Biochemist: The target is an ArsR family transcriptional regulator from Bacilli: MNGYPDLQAIIKALADQSRLEILTTLMDGKFHTVSELAKKAKIKSHTATYHLKIMCELNWVSSYKQGRNVYYRLCSEEIANLLEHLMNISPIKKSQII

The starting nanobody, numbered sequentially like the target, is: QVQLQESGGGLVQAGGSLRLSCAGSGRTISNFERAWFRQAPGKEREFVSSISSDGSRIVYRDSVKGRFTIARDNAANAVYLQMNSLKPEDTAVYYCAAIDKSEQTAYWGQGTQVTVSS

Here is the predicted structure of the unmutated complex.
Amino acid sequence: MNGYPDLQAIIKALADQSRLEILTTLMDGKFHTVSELAKKAKIKSHTATYHLKIMCELNWVSSYKQGRNVYYRLCSEEIANLLEHLMNISPIKKSQII
Amino acid sequence: QVQLQESGGGLVQAGGSLRLSCAGSGRTISNFERAWFRQAPGKEREFVSSISSDGSRIVYRDSVKGRFTIARDNAANAVYLQMNSLKPEDTAVYYCAAIDKSEQTAYWGQGTQVTVSS
């Protein structure tokens, strides 16, 4: 059984708002630059690069170079399926209490 | 190893059509995903369309859906981009790419200019 990375590491990697926004954008199956992903997630390019490197290390995302440009695309079917299921879960409504 | 050469660019009036071709060399290129990117003056190079090695999965940039059609001919080691209903915003250098997903490697052509006048 391949326990790499373990479940806790997967949950922690998904629990970042910016990383989740980038990953959700990549579900469109298109190639994206760091600038495009950073703009969509409303973060700086170097912050997006940091998140993309984490996701590349986890084999969720592949990178492809052209000169100084780097293009990213989702490469893990498992993560794509997991995200699809998670997005179908109804959010727990925040109570108007207190 | 893998070399790509685009052709078919040129000057065309808005509403017109062009067909881009990308010839590839190398016996393994039929196993690669093929893609088109473009770069307008002062802008970053952006994805336009891709087609999987067996042709079963095709993706388009939203702004070109319904106007552009990608196709591949594995016997000719070629990929094509039929561009209809061209708009001035489609003006760019168009680049083809071959994507080796197993090695996470991409090969790029040198580009062909497409200019759409209003």

Structural biologist: Every structure and outcome here is a computational prediction, not an assay result.

Biochemist: Could changing the binder's glutamate 33 to lysine and threonine 105 to leucine boost binding?

Structural biologist: No, it likely reduces binding sharply, and no reliable pose emerges. Glu33 in CDR1 forms a salt bridge with the target's Arg73, which lysine would probably repel. Thr105 in CDR3 only grazes the target's Tyr64.

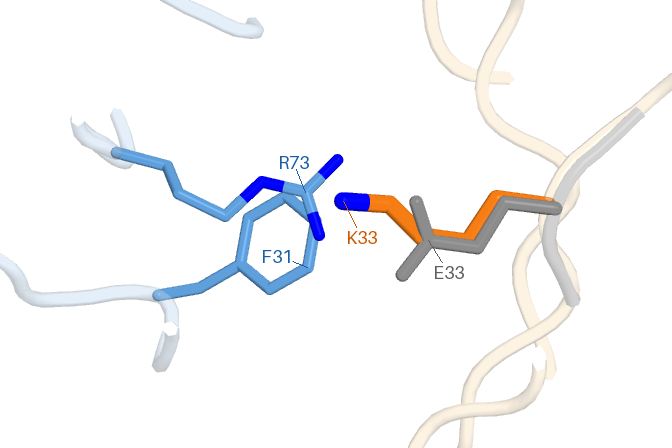
Glutamate 33 to lysine, overlaid on the earlier pose near Phe31 and Arg73, with old side chains gray, new ones orange and target residues blue. The close-ups each come from a single predicted structure, whose polar contacts are dashed; the text goes by what most predictions agree on, which may be fewer bonds.

Biochemist: With lysine 101 to glutamate and glutamine 104 to histidine, does it bind more tightly than the best design so far?

Structural biologist: No, about as tightly, by prediction. In CDR3, Glu101 replaces a like-charge encounter with a salt bridge to the target's Arg73, and His104 hydrogen-bonds to the target's Ser62, where glutamine only packed. Those contacts look favorable, yet bring no gain, and we keep the starting design.

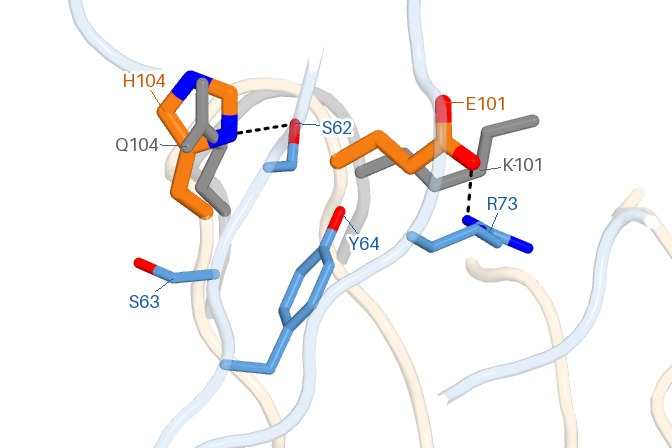
Lysine 101 to glutamate and glutamine 104 to histidine, near target Ser62, Tyr64 and Arg73.

Biochemist: Do threonine 105 to arginine and alanine 106 to glutamine improve binding?

Structural biologist: No, predicted binding declines steeply, with no dependable pose. Ala106 in CDR3 rests against the target's Tyr64 and Thr105 brushes it, so long polar replacements may fit poorly there.

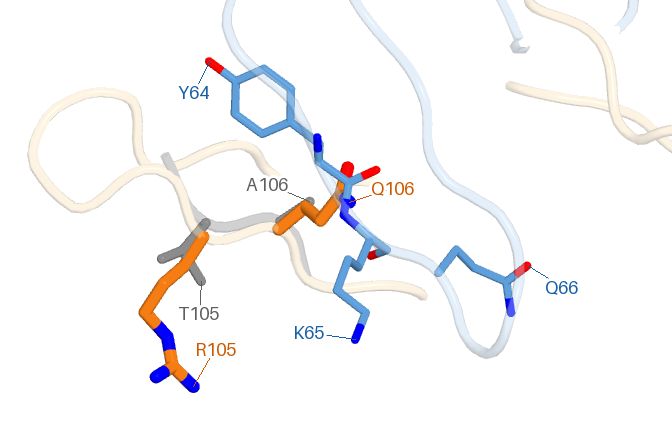
Threonine 105 to arginine and alanine 106 to glutamine, overlaid on the earlier pose near target Tyr64, Lys65 and Gln66.

Biochemist: Is the interaction likely to be reinforced by glutamate 33 to tyrosine and arginine 57 to histidine?

Structural biologist: No, likely badly undermined, and the pose is uncertain. Tyrosine cannot reproduce the salt bridge to the target's Arg73. Arg57 in CDR2 only skims the target's Asp28 and Gly29, so I suspect the lost charge at 33, without proof.

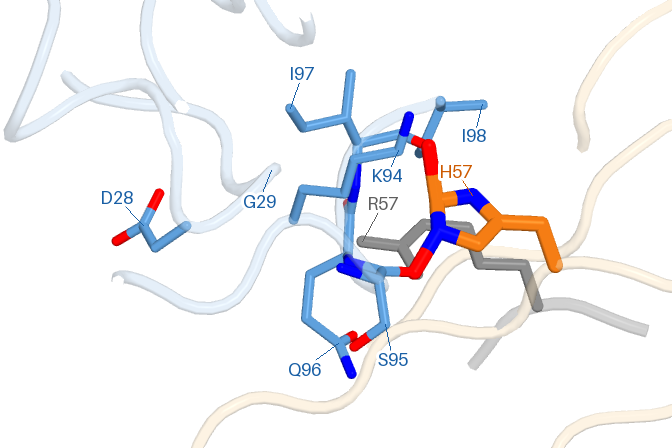
Arginine 57 to histidine, near target Asp28 and Gly29.

Biochemist: What would you expect from glutamate 33 to glycine, valine 59 to alanine and isoleucine 99 to alanine?

Structural biologist: Expect much weaker binding, with no settled pose. Besides removing the salt bridge, this trims Val59 in CDR2, which lies against the target's Lys30, and Ile99 in CDR3, which meets the target's Phe31 and Tyr64. Any of these losses could matter.

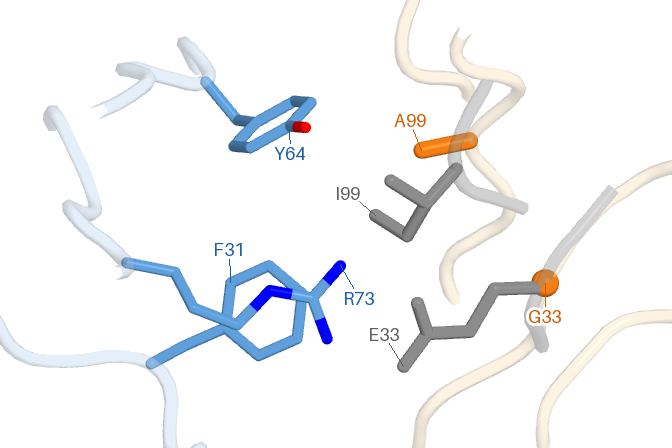
Glutamate 33 to glycine and isoleucine 99 to alanine, overlaid on the earlier pose near target Phe31, Tyr64 and Arg73.

Biochemist: Do glutamate 33 to tyrosine, arginine 57 to glutamate and isoleucine 99 to leucine weaken or strengthen the grip?

Structural biologist: They weaken the predicted grip greatly, leaving no trustworthy pose. Leucine keeps position 99 hydrophobic, but the acid facing the target's Arg73 is gone again, and a new one at 57 does not rescue the design.

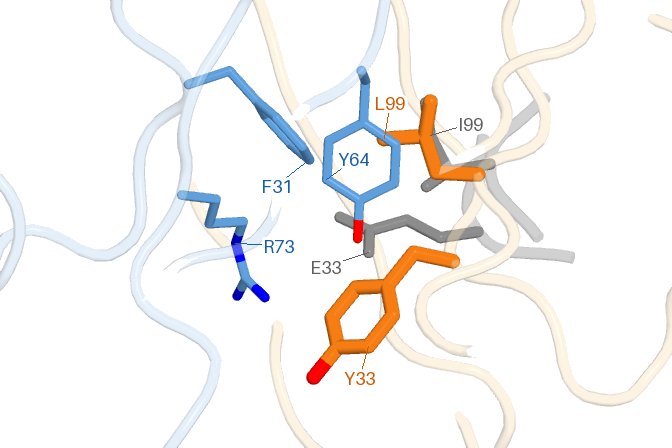
Glutamate 33 to tyrosine and isoleucine 99 to leucine, near target Phe31, Tyr64 and Arg73.

Biochemist: Could lysine 101 to glutamate with glutamate 103 to arginine boost binding?

Structural biologist: Yes, it likely does, and this becomes the best design so far. Glu101 joins Glu33 in pairing with the target's Arg73, while CDR3 position 103 makes no lasting target contact before or after. The same bridge brought no gain in round two, so it cannot take sole credit.

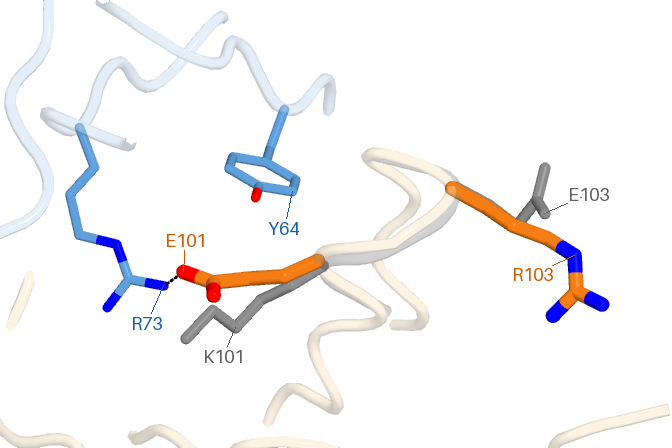
Lysine 101 to glutamate and glutamate 103 to arginine, near target Tyr64 and Arg73.

Biochemist: Does a variant with glutamate 33 to aspartate and threonine 105 to aspartate bind more tightly?

Structural biologist: No, just as tightly in the model, so neither is kept. The shorter acid at 33 still reaches the target's Arg73, and Asp105, like threonine, hardly meets the target's Tyr64. Framework Glu44 loses its hydrogen bond to the target's Ser35.

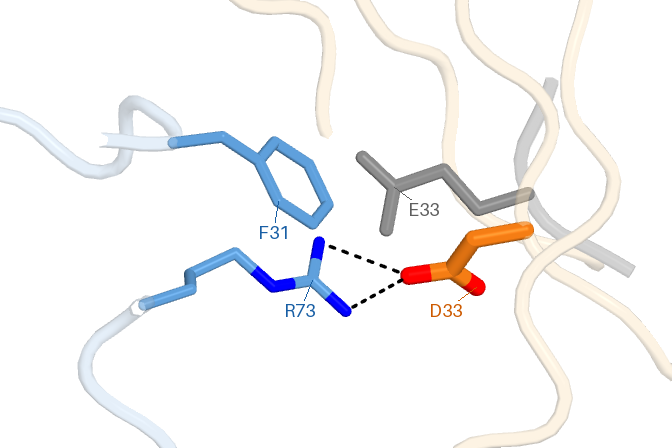
Glutamate 33 to aspartate, near target Phe31 and Arg73.

Biochemist: Against the best design so far, do isoleucine 99 to valine and alanine 106 to leucine improve binding?

Structural biologist: Yes, predicted binding improves, and both carry forward. Val99 still meets the target's Phe31 and Tyr64. Where alanine reached only Tyr64, Leu106 also reaches the target's Phe31 and Tyr71, plausibly filling that aromatic patch better. Glu101 gains packing and a hydrogen bond with Tyr64, although the binder's Arg45, Gln104 and Trp108 each lose a contact.

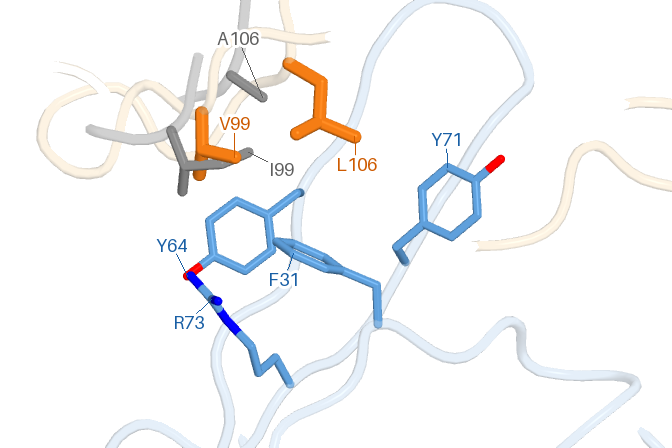
Isoleucine 99 to valine and alanine 106 to leucine, near target Phe31, Tyr64 and Tyr71.

Biochemist: Are arginine 57 to asparagine and leucine 106 to tyrosine likely to reinforce the interaction?

Structural biologist: No, they likely undermine it severely, and no convincing pose remains. Asparagine removes a positive charge now near the target's Arg73, which sounds helpful, but tyrosine may be too bulky for leucine's place among the three target rings.

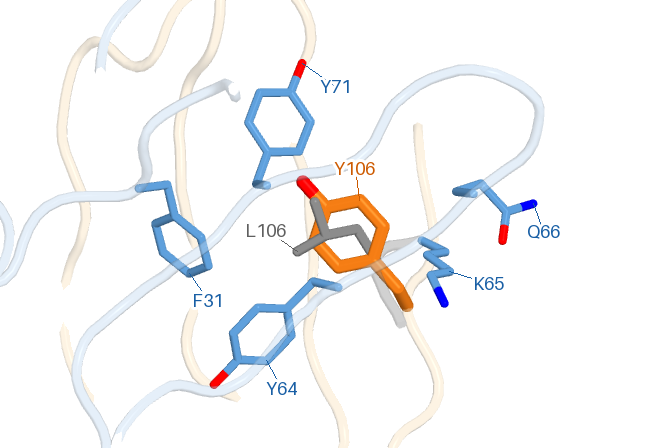
Leucine 106 to tyrosine, overlaid on the earlier pose near target Phe31, Tyr64 and Tyr71.

Biochemist: What would you expect from glutamate 33 to aspartate with leucine 106 to methionine?

Structural biologist: Expect far weaker binding. Asp33 keeps the bridge to the target's Arg73, while Met106 holds the target's Phe31 and Tyr64 but loses Tyr71. Framework Glu44 also stops packing against the target's Thr33. These modest changes don't fully explain so large a drop.

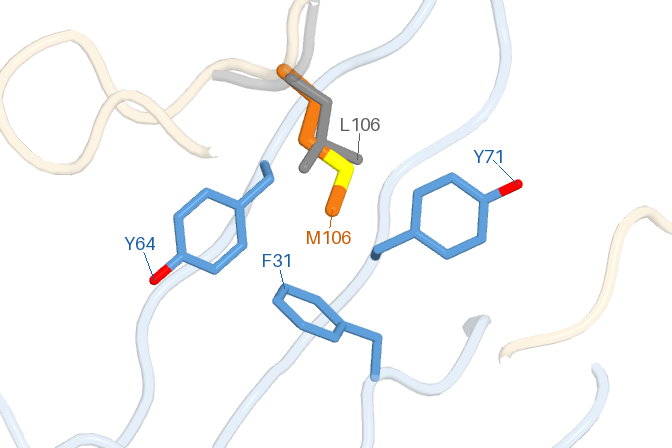
Leucine 106 to methionine, near target Phe31, Tyr64 and Tyr71.

Biochemist: Do glutamate 33 to valine, threonine 105 to serine and leucine 106 to glutamate weaken or strengthen the grip?

Structural biologist: They weaken it drastically in the prediction, leaving the pose unresolved. Valine cannot make the salt bridge, and Glu106 would put a charge among aromatic rings. Thr105 has something to lose too, since it now hydrogen-bonds to the target's Gln66 and Lys65 backbone.

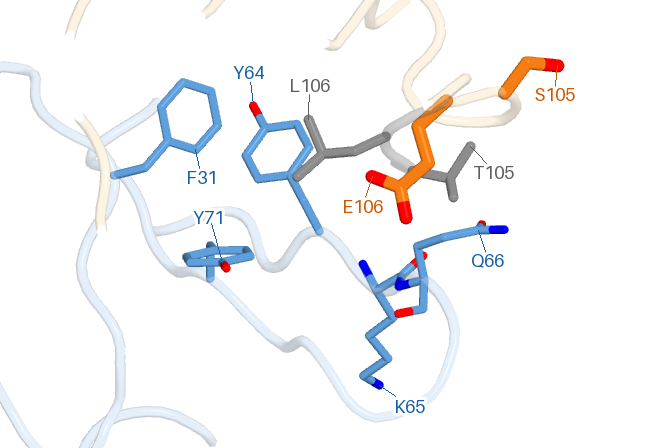
Threonine 105 to serine and leucine 106 to glutamate, overlaid on the earlier pose near target Tyr64, Gln66 and Tyr71.

Biochemist: Could threonine 105 to leucine and leucine 106 to methionine boost binding?

Structural biologist: No, they likely reduce it. This time Met106 retains all three target rings, but Leu105, lacking a hydroxyl, loses both hydrogen bonds and merely brushes the target's Tyr64 and Lys65. That is a plausible cause, though methionine may contribute.

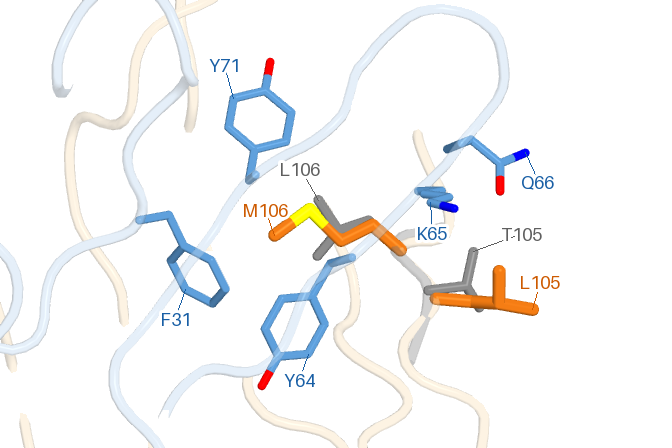
Threonine 105 to leucine and leucine 106 to methionine, near target Tyr64, Lys65, Gln66 and Tyr71.

Biochemist: With glutamate 101 to phenylalanine, glutamine 104 to tyrosine and threonine 105 to valine, does it bind more tightly?

Structural biologist: No, much less tightly, by prediction. Phe101 still lies against the target's Tyr64 but forfeits the hydrogen bond to it and the bridge to the target's Arg73. Val105 loses threonine's hydrogen bonds. Tyr104 keeps its backbone bond to the target's Lys65 and adds packing on Ser62 and Tyr64 there, apparently too little compensation.

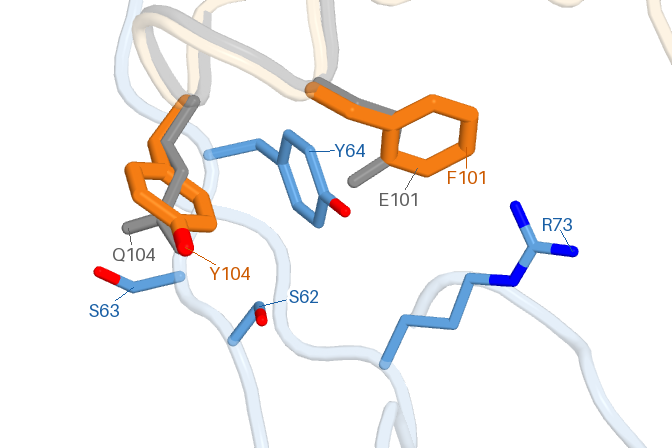
Glutamate 101 to phenylalanine and glutamine 104 to tyrosine, near target Ser62, Tyr64 and Arg73.

Biochemist: Do glutamate 33 to phenylalanine and glutamate 101 to lysine improve binding?

Structural biologist: No, computed binding falls steeply, without a credible pose. Both acids paired with the target's Arg73 disappear and a positive charge returns beside it, probably turning attraction into repulsion.

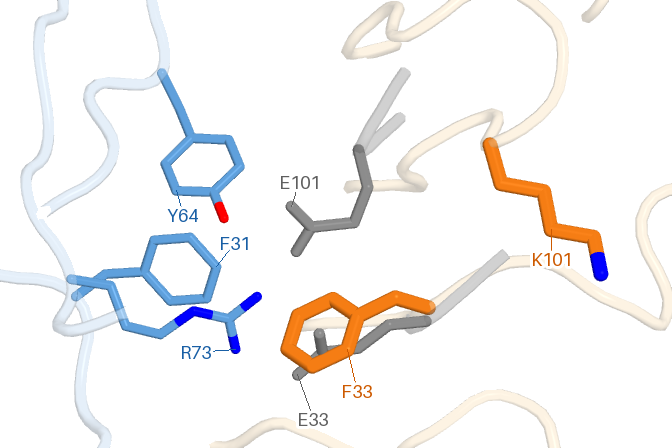
Glutamate 33 to phenylalanine and glutamate 101 to lysine, overlaid on the earlier pose near target Tyr64 and Arg73.

Biochemist: Is the interaction likely to be reinforced by threonine 28 to serine, valine 59 to leucine and glutamine 104 to histidine?

Structural biologist: Yes, likely reinforced, and all three are kept. Leu59 extends valine's contact with the target's Lys30 to Gly29. His104 preserves the backbone bond to the target's Lys65 and adds packing against its Tyr64. Position 28 in CDR1 has no steady contact either way. The extra packing may explain the gain, but no substitution is isolated.

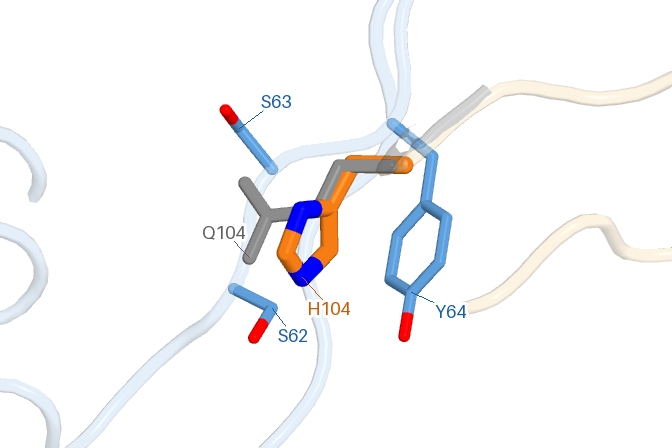
Glutamine 104 to histidine, near target Ser62, Ser63 and Tyr64.

Biochemist: What would you expect from arginine 57 to lysine, glutamate 101 to tyrosine and threonine 105 to serine?

Structural biologist: Expect weaker binding. Lys57 no longer sits near the target's Arg73, but Tyr101 only grazes that arginine and the target's Tyr64, losing the salt bridge and hydrogen bond. Ser105 loses threonine's hydrogen bonds despite its hydroxyl, perhaps because threonine's methyl helps orient that group.

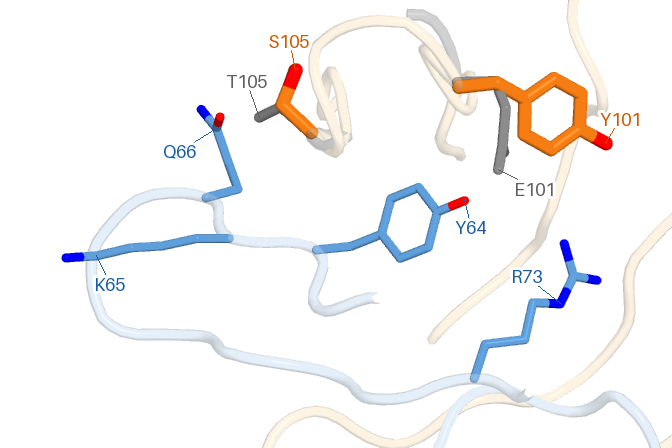
Glutamate 101 to tyrosine and threonine 105 to serine, near target Tyr64, Lys65, Gln66 and Arg73.

Biochemist: Which design is best overall?

Structural biologist: The one from round sixteen, which also carries the substitutions from rounds seven and nine. It has a confident modelled interface and is predicted to bind far better than the start: QVQLQESGGGLVQAGGSLRLSCAGSGRSISNFERAWFRQAPGKEREFVSSISSDGSRILYRDSVKGRFTIARDNAANAVYLQMNSLKPEDTAVYYCAAVDESRHTLYWGQGTQVTVSS

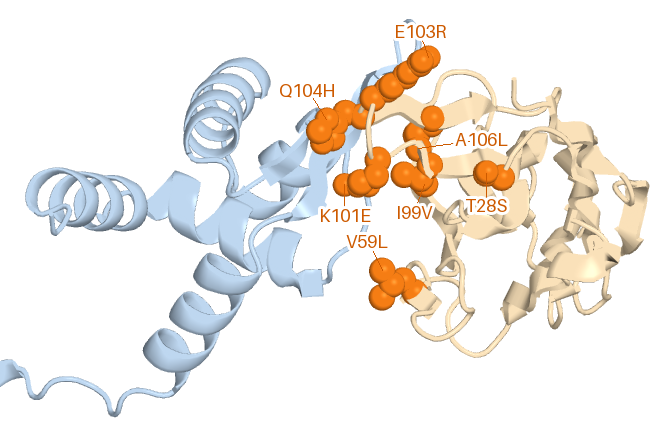
The final complex, with the target pale blue, the binder pale orange and side chains differing from the start as orange spheres.

Biochemist: What does this target want from a binder?

Structural biologist: The predictions favor acids at binder positions 33 and 101, facing the target's Arg73, and aliphatic side chains, Val99 and Leu106, against its Phe31, Tyr64 and Tyr71 patch. They favor Thr105 for hydrogen bonds to the target's Lys65 backbone and Gln66, with His104 and Leu59 adding packing.

The unchanged framework contributes too: Phe37, Phe47 and Trp108 pack around the same aromatic patch, Glu44 hydrogen-bonds to the target's Thr33 and Ser35, and Arg61 and Asp62 pair with its Glu36 and Lys30, respectively.

The predictions argue against losing either acid, replacing Thr105 once its hydrogen bonds form, or putting polar residues, tyrosine or methionine at 106. Since substitutions always come in groups, each single-position preference remains an inference.